Mutations in an antibody Fv modelled against a bacterial cysteine methyltransferase

Target, cysteine methyltransferase: MSSKSPIRSSAAGKGRLRKKGGDAFAERVLKIVKKIPRGKVLTYGQVATLAGLPRAARVVGGILFKLGPESRLPWQRVINAQGKISTYRVGSGARQRALLEEEGHRFDRSGAVDLKAVRWWPAPKVLKELGIERDLAAVIRLRLDW

Starting Fv, with heavy (HC) and light (LC) chains each numbered sequentially: VH: QVQLQQSGPGLVKPSGTLSLTCAVSGASISGGVYLSWVRQSPGRGLEWIGGIFSGVITYYSPSLKSRVTMSVDQPKNQFSLHLTSVTAADTAVYYCARIEQNNDYWGQGTLVTVSS VL: DIQLTQSPSSLSVSVGDRVTITCRASQARQFFLAWYQQKPGKAPKLLLYAGDFLGSGVPSRFSGSGSGTDFTLTISSLQPEDFATYYCQHFRFEIFFGGGTKVEIK

This is the structural model for those sequences.
Amino acid sequence: MSSKSPIRSSAAGKGRLRKKGGDAFAERVLKIVKKIPRGKVLTYGQVATLAGLPRAARVVGGILFKLGPESRLPWQRVINAQGKISTYRVGSGARQRALLEEEGHRFDRSGAVDLKAVRWWPAPKVLKELGIERDLAAVIRLRLDW
Amino acid sequence: QVQLQQSGPGLVKPSGTLSLTCAVSGASISGGVYLSWVRQSPGRGLEWIGGIFSGVITYYSPSLKSRVTMSVDQPKNQFSLHLTSVTAADTAVYYCARIEQNNDYWGQGTLVTVSS
Amino acid sequence: DIQLTQSPSSLSVSVGDRVTITCRASQARQFFLAWYQQKPGKAPKLLLYAGDFLGSGVPSRFSGSGSGTDFTLTISSLQPEDFATYYCQHFRFEIFFGGGTKVEIK
Repeated sequence: MSSKSPIRSSAAGKGRLRKKGGDAFAERVLKIVKKIPRGKVLTYGQVATLAGLPRAARVVGGILFKLGPESRLPWQRVINAQGKISTYRVGSGARQRALLEEEGHRFDRSGAVDLKAVRWWPAPKVLKELGIERDLAAVIRLRLDW
Repeated sequence: QVQLQQSGPGLVKPSGTLSLTCAVSGASISGGVYLSWVRQSPGRGLEWIGGIFSGVITYYSPSLKSRVTMSVDQPKNQFSLHLTSVTAADTAVYYCARIEQNNDYWGQGTLVTVSS
Repeated sequence: DIQLTQSPSSLSVSVGDRVTITCRASQARQFFLAWYQQKPGKAPKLLLYAGDFLGSGVPSRFSGSGSGTDFTLTISSLQPEDFATYYCQHFRFEIFFGGGTKVEIK
């Protein structure tokens, strides 16, 4: 289920991480998500990878869950590694599916999109804007399932 | 199943050229993969020799760069190593490798002895 | 050039022990770090890549961690098949290996 349902504000958020490191990662995550084109998706792990912490998929989910209702970020374009909508107990999966279907996505009987067909790889210009140098981008594509 | 099969002579005379070939079955050597040669002399650790990314971009170990070339034979699905002006210090087991995602595929290893 | 210093160079341990091997990099990012296992007469086998992603078929008792310039391979409970030499590697197309850590029976 998507983390984009109504935001639950609370002090119980992401714990007591180092302020500068945590804020910088969240900013990179939101910058990446903003750039996902209509009709394309990324997984939480792929967003984490482009943001510099490949193992932080769960943190990406938390960041997106905290977006407010006024957010215009395309949070619906982030799905799980199986190509399925992650459902949180707040029931935002139906909304995420509707938004993705409006963008032209089709889900199979298991509730999955075909990730090979719709996963986004940024153009070189976008990679440069994200601070991802050419050889890092090549290693990402070589070593990780993209 | 992807398999790497090495071939080439196991004995080379000093000042000669070491030449090895790695034949890949079960996958194409073209595309976004990294093909590499690594060696290990008796009782020592692993030493990278060079690699080819996507069949076109070559990288050589700085210590070997002046003596090493690598090449790809796309029709035969093979890649090769040539090391010139060999000495006894080049005696080692030579491995080819293919790096792809969560798998590294390795050849069986070839002991090459440089003997006077 | 990246310099990788492994420690210790050898360990004498028993089945069931928790084993920790350290790789210090002169400059590195966890993403470029891999770990290999090698048994005598065999090619190296990928254990971990991009810091702590498991290679194909690698059991979960193997894990990686690290920050800054210090990177660690941990075997949570050593098994008989884990006696081998372990190498860290930095892969950013040019490849650098650590000197190896031999894990042997006590």

All structures and effects on binding below came from prediction, not from laboratory measurement.

The first candidate, LC D52Y+F53H+F91R+F93Y, was predicted to lose much of the starting design's affinity. In CDR-L2, LC Asp52 had formed a salt bridge with target Arg55, and LC Phe53 had rested against Pro54 and Arg55. In CDR-L3, LC Phe91 had covered target Leu142, and LC Phe93 had met Asp135, Ala138 and Val139. The variant could not be placed reliably. Putting arginine against a leucine and near target Arg143 may have been costly, but no single mutation could be blamed.

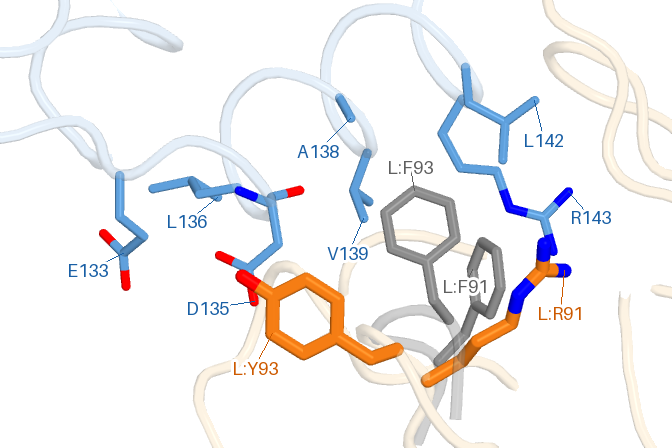
LC F93Y and F91R laid onto the starting pose near target Asp135, Ala138, Val139, Leu142 and Arg143, with old side chains gray, new ones orange and target residues blue. These views use one predicted model apiece and draw its polar contacts as dashes; some don't hold up in repeat predictions, and the text doesn't count them.

It seemed from the model that HC G32N+F53Y left affinity higher. HC Gly32 in CDR-H1 had only grazed target Leu142, whereas asparagine lay against Arg141 and hydrogen-bonded to its backbone. In CDR-H2, HC Tyr53 met target Leu142 where phenylalanine had met Ala138. HC Ile99 lost contact with Leu142, and LC Phe93 with Asp135. The new hydrogen bond was a plausible source of the gain, although neither mutation was tested alone. Both were kept in the best design so far.

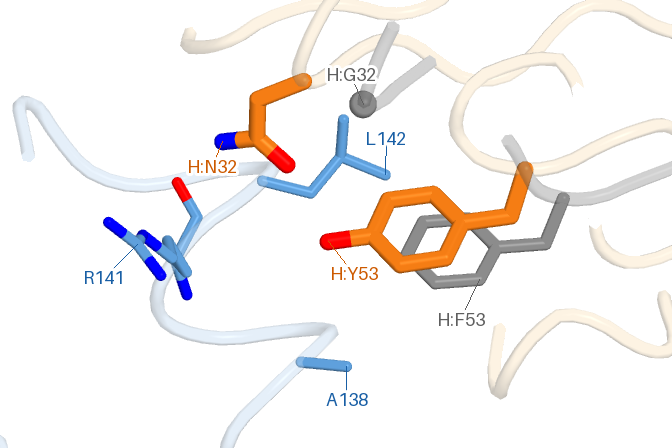
HC F53Y and G32N beside target Ala138, Arg141 and Leu142.

For predicted binding, LC F53K+F93L was inconsequential. LC Lys53 gave up the phenylalanine's contacts with target Pro54 and Arg55 and touched Leu144 instead. LC Leu93 held on to target Ala138 and Val139 while exchanging Leu142 for Asp135. Either both changes were neutral or they cancelled, and the pair was not kept.

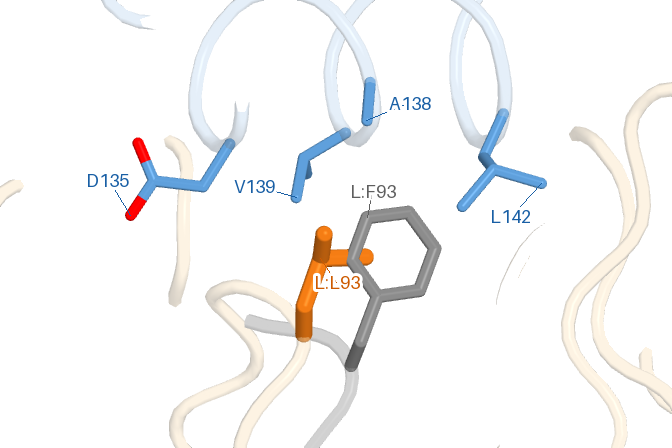
LC F93L with target Asp135, Ala138, Val139 and Leu142.

The LC F93L variant gained affinity in the prediction. Leucine again lay against Asp135, Ala138 and Val139, and perhaps fitted this stretch of target helix better than a rigid ring did. The result also implied that LC F53K had offset the benefit in the previous candidate, possibly by removing a ring from Pro54 and bringing positive charge near Arg55. LC Leu93 joined the best design so far.

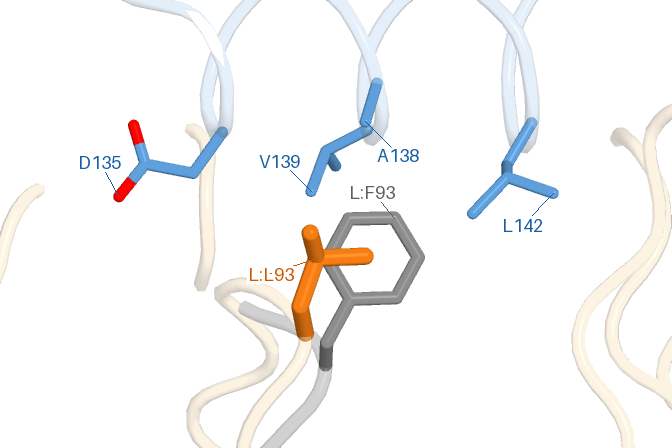
LC F93L alone, beside target Asp135, Ala138, Val139 and Leu142.

HC D104E+LC L93Y appeared to leave computed affinity far lower. HC Asp104 in CDR-H3 had formed a salt bridge with target Arg143, and LC Leu93 had sat on Asp135, Ala138 and Val139. No dependable binding arrangement emerged for the variant. Glutamate preserved the charge but lengthened its reach, while tyrosine added bulk and a hydroxyl. LC Tyr93 had now appeared in two poorly scoring candidates, though never by itself. Neither mutation was retained.

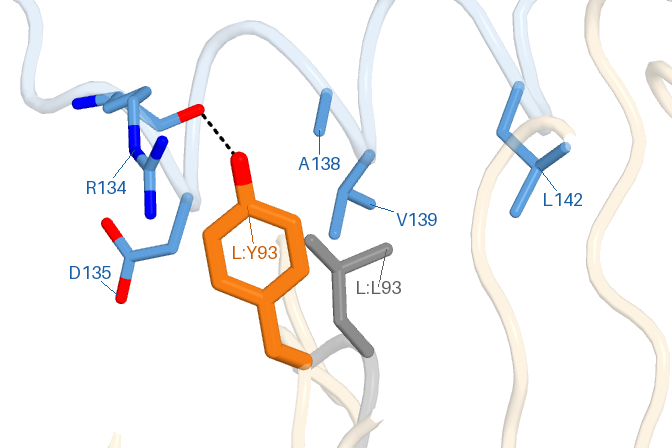
LC L93Y near target Arg134, Asp135, Ala138, Val139 and Leu142.

For modelled binding, HC Y59K+E100K+Q101G+LC Y49W was beneficial. HC Tyr59 in CDR-H2 had made no lasting contact, but lysine formed a salt bridge with target Asp135, despite the nearby positive charge of Arg134. In CDR-H3, HC Glu100 had only brushed target Leu142, while lysine paired with Asp145. HC Gly101 kept the backbone-to-backbone hydrogen bond with target Leu142 and gave up the glutamine's contacts with Arg143. In the framework, LC Trp49 spanned target Arg143 and Leu144, where tyrosine had reached only Arg143.

Elsewhere, HC Ile57 gained contact with target Arg134, LC Phe31 with Thr49, and LC Phe91 with Arg143. HC Ile99 and LC Tyr36 let go of Arg143, and LC Arg92 no longer lay against Asp135. Matching lysines to the target's aspartates probably helped, but the credit belonged to the set, and all four mutations were carried forward.

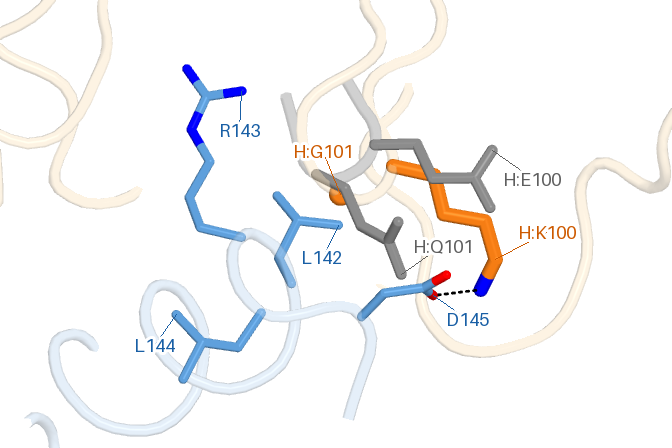
HC Q101G and E100K beside target Leu142, Arg143, Leu144 and Asp145.

The LC R29I+E94R variant lost a great deal of predicted affinity. LC Arg29 in CDR-L1 had only skimmed target Leu136, and isoleucine made no stable contact. Neither residue at LC position 94 in CDR-L3 engaged the target. Even so, the Fv shifted, and HC Asn32 lost its hold on target Arg141. The local contacts did not explain so large an effect, and the pair was dropped.

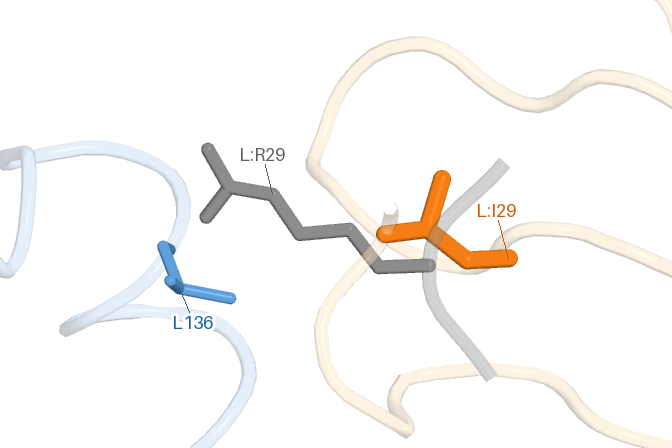
LC R29I near target Leu136.

The model suggested that LC D52E+Q89R left affinity lower. LC Glu52 preserved both the packing and the salt bridge with target Arg55. In CDR-L3, however, LC Gln89 had been at the fringe of target Arg143, and arginine there brought two positive charges together. LC Phe91 lost Arg143 and LC Phe31 lost Leu144, while LC Arg92 regained Asp135. Repulsion seemed the likelier cause, though it was not isolated. The best design so far stood.

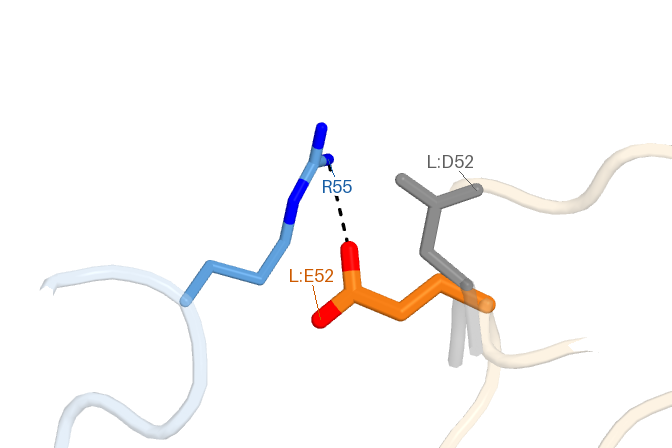
LC D52E beside target Arg55.

HC I29V+LC F32L made little difference to predicted binding. HC position 29 in CDR-H1 stayed clear of the target with either side chain. In CDR-L1, LC Leu32 covered target Leu136 and Val139 just as phenylalanine had, suggesting that this hydrophobic patch did not require a ring. LC Phe31 lost Leu144, LC Phe91 lost Arg143 and LC Arg92 gained Asp135. Those same shifts had accompanied the previous candidate's loss, so they probably did not explain it alone. The mutations were not adopted.

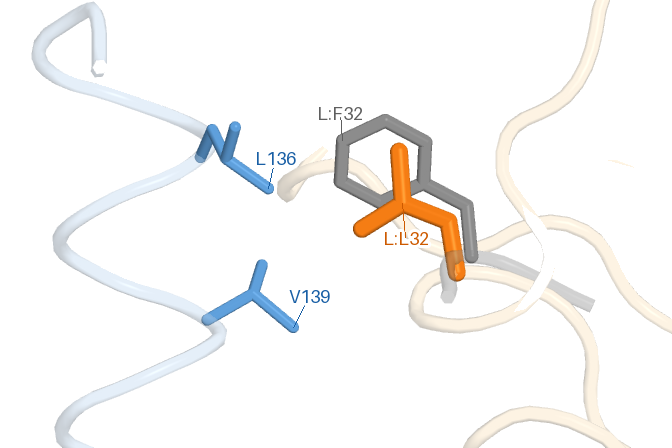
LC F32L against target Leu136 and Val139.

The HC G101N+LC R29G+A34G+L93F variant was computed to lose affinity sharply. HC Gly101 had supplied the backbone hydrogen bond to target Leu142. LC Arg29 and LC Ala34, both in CDR-L1, had lightly touched Leu136 and Arg143 respectively, and the change at LC position 93 reversed an earlier gain. The model found no trustworthy placement for this variant. The new glycines might have loosened CDR-L1, but the causes could not be separated, and nothing was kept.

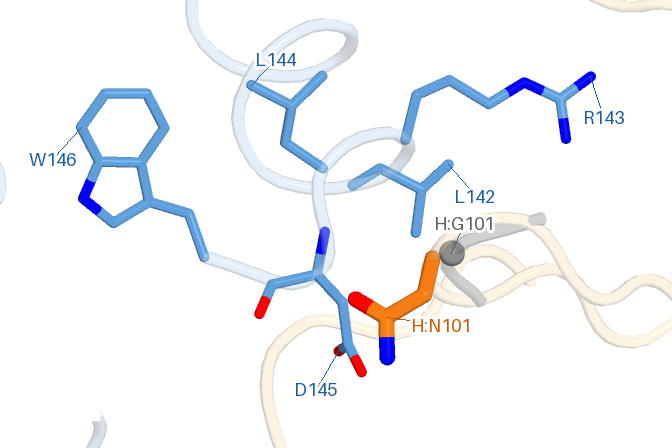
HC G101N laid onto the earlier design's pose near target Leu142, Arg143, Leu144, Asp145 and Trp146.

It seemed that HC K100G+LC L93F left modelled affinity lower. Glycine at HC position 100 removed the salt bridge with target Asp145 and only grazed Leu142 and Arg143. LC Phe93 touched target Asp135 and Ala138 but missed Val139. HC Lys59 also lost its salt bridge with Asp135, and HC Ile57 left Arg134. New contacts, including a salt bridge from LC Arg29 to target Glu133, apparently did not compensate. Since leucine had already outperformed phenylalanine here, the lysine's share of the loss was uncertain. Both mutations were set aside.

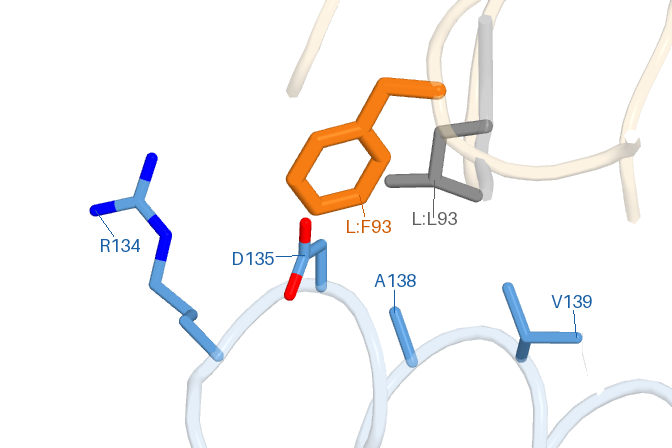
LC L93F beside target Arg134, Asp135, Ala138 and Val139.

For predicted binding, HC G101A+LC F31I was of little consequence. HC Ala101 kept the backbone hydrogen bond with target Leu142, added one to Arg143 and touched Asp145, against which HC Lys100 no longer packed. LC Phe31 in CDR-L1 had reached target Thr49, Pro54, Val139, Ile140 and Leu144, whereas isoleucine reached only Pro54. The alanine's gains may have balanced this loss, or the ring may have mattered less than its contacts suggested. The pair was not carried forward.

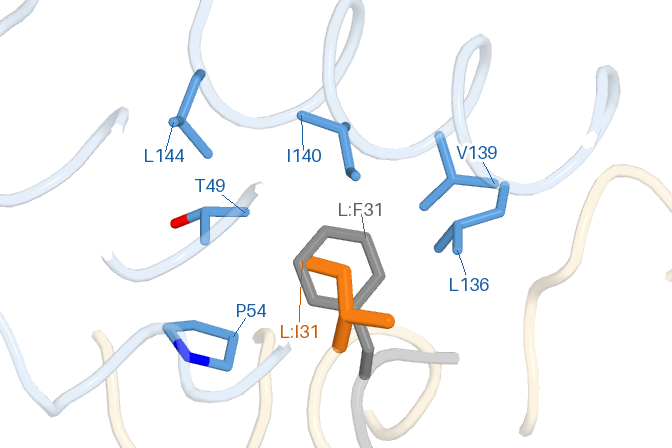
LC F31I with target Thr49, Pro54, Leu136, Val139, Ile140 and Leu144.

The HC I29V variant kept its predicted affinity. Neither isoleucine nor valine made a lasting contact with the target, which suggested that LC F32L had also been roughly neutral in their earlier pairing. HC Ile29 stayed.

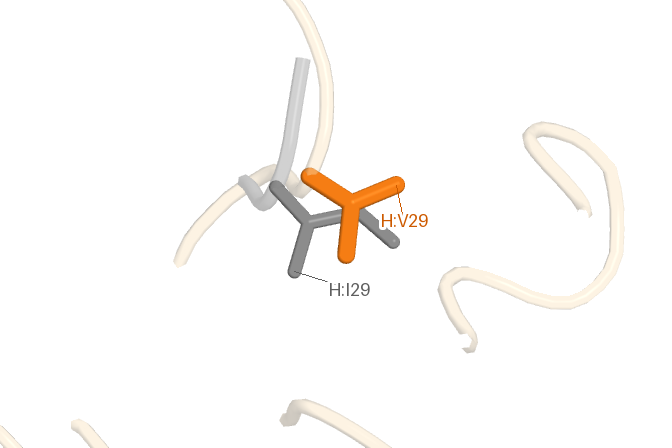
HC I29V, with no target residue close enough to be drawn.

LC E94R appeared to leave computed affinity where it was. Neither glutamate nor arginine engaged the target. The large loss with LC R29I+E94R therefore pointed to R29I or to the combination, despite how little LC Arg29 touched the target. LC Glu94 was retained.

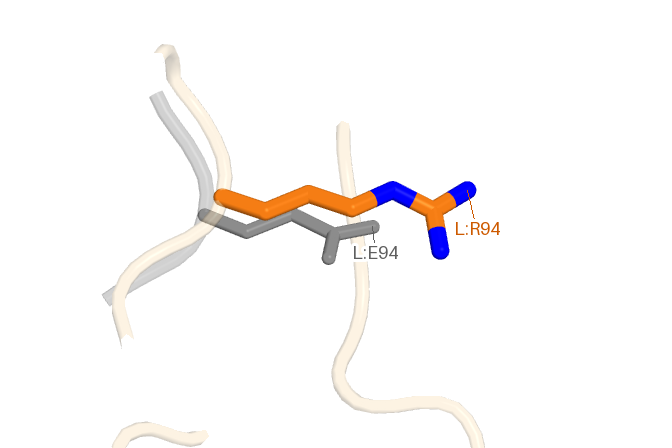
LC E94R, with no target residue near enough to be shown.

For modelled binding, LC D52V was inconsequential. Valine still lay against target Arg55 but could not form the aspartate's salt bridge. That ion pair apparently contributed little overall, perhaps because water competed for the charges. LC Asp52 remained in place.

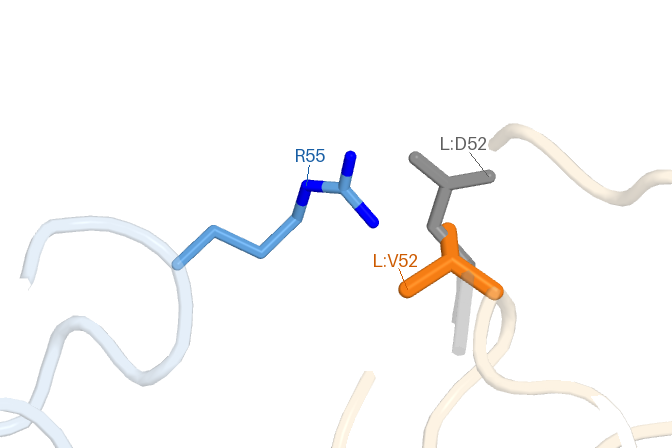
LC D52V beside target Arg55.

The best design overall carried HC G32N+F53Y+Y59K+E100K+Q101G and LC Y49W+F93L. It had a confidently modelled interface and was predicted to bind far better than the starting Fv.

Final sequence: VH: QVQLQQSGPGLVKPSGTLSLTCAVSGASISGNVYLSWVRQSPGRGLEWIGGIYSGVITKYSPSLKSRVTMSVDQPKNQFSLHLTSVTAADTAVYYCARIKGNNDYWGQGTLVTVSS VL: DIQLTQSPSSLSVSVGDRVTITCRASQARQFFLAWYQQKPGKAPKLLLWAGDFLGSGVPSRFSGSGSGTDFTLTISSLQPEDFATYYCQHFRLEIFFGGGTKVEIK

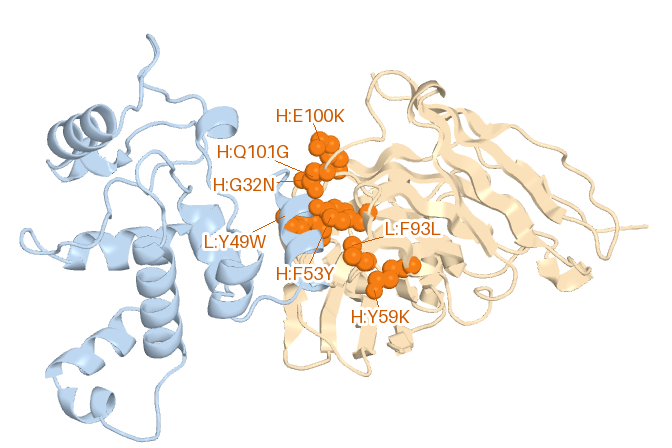
The whole final complex, with the target pale blue, the binder pale orange and side chains that differ from the start as orange spheres.

Taken together, the predictions favored hydrophobic cover along the target helix from Arg134 to Leu144. Target Leu142 was met by HC Tyr34, Tyr53 and Ile99 and by LC Phe91. Target Leu136 and Val139 accepted phenylalanine or leucine at LC position 32, and LC Trp49 covered Arg143 and Leu144. The clearest single preference was for leucine over phenylalanine at LC position 93, against Ala138 and Val139. On the neighboring target loop, LC Phe53 seemed to suit Pro54 and Arg55 better than lysine did.

Around this core, the favored designs hydrogen-bonded to the target backbone, through HC Asn32 at Arg141 and through the main chain of HC position 101 at Leu142, where glycine or alanine served. They also placed positive side chains by the target's acids, with HC Lys59 at Asp135, HC Lys100 at Asp145 and LC Arg92 at Glu133, although these pairs were not tested singly. The salt bridge to Arg55 looked dispensable. The predictions argued for caution with arginine at LC positions 89 and 91 near target Arg143, with tyrosine at LC position 93, and with replacing LC Arg29, though each of these warnings came only from combined mutations.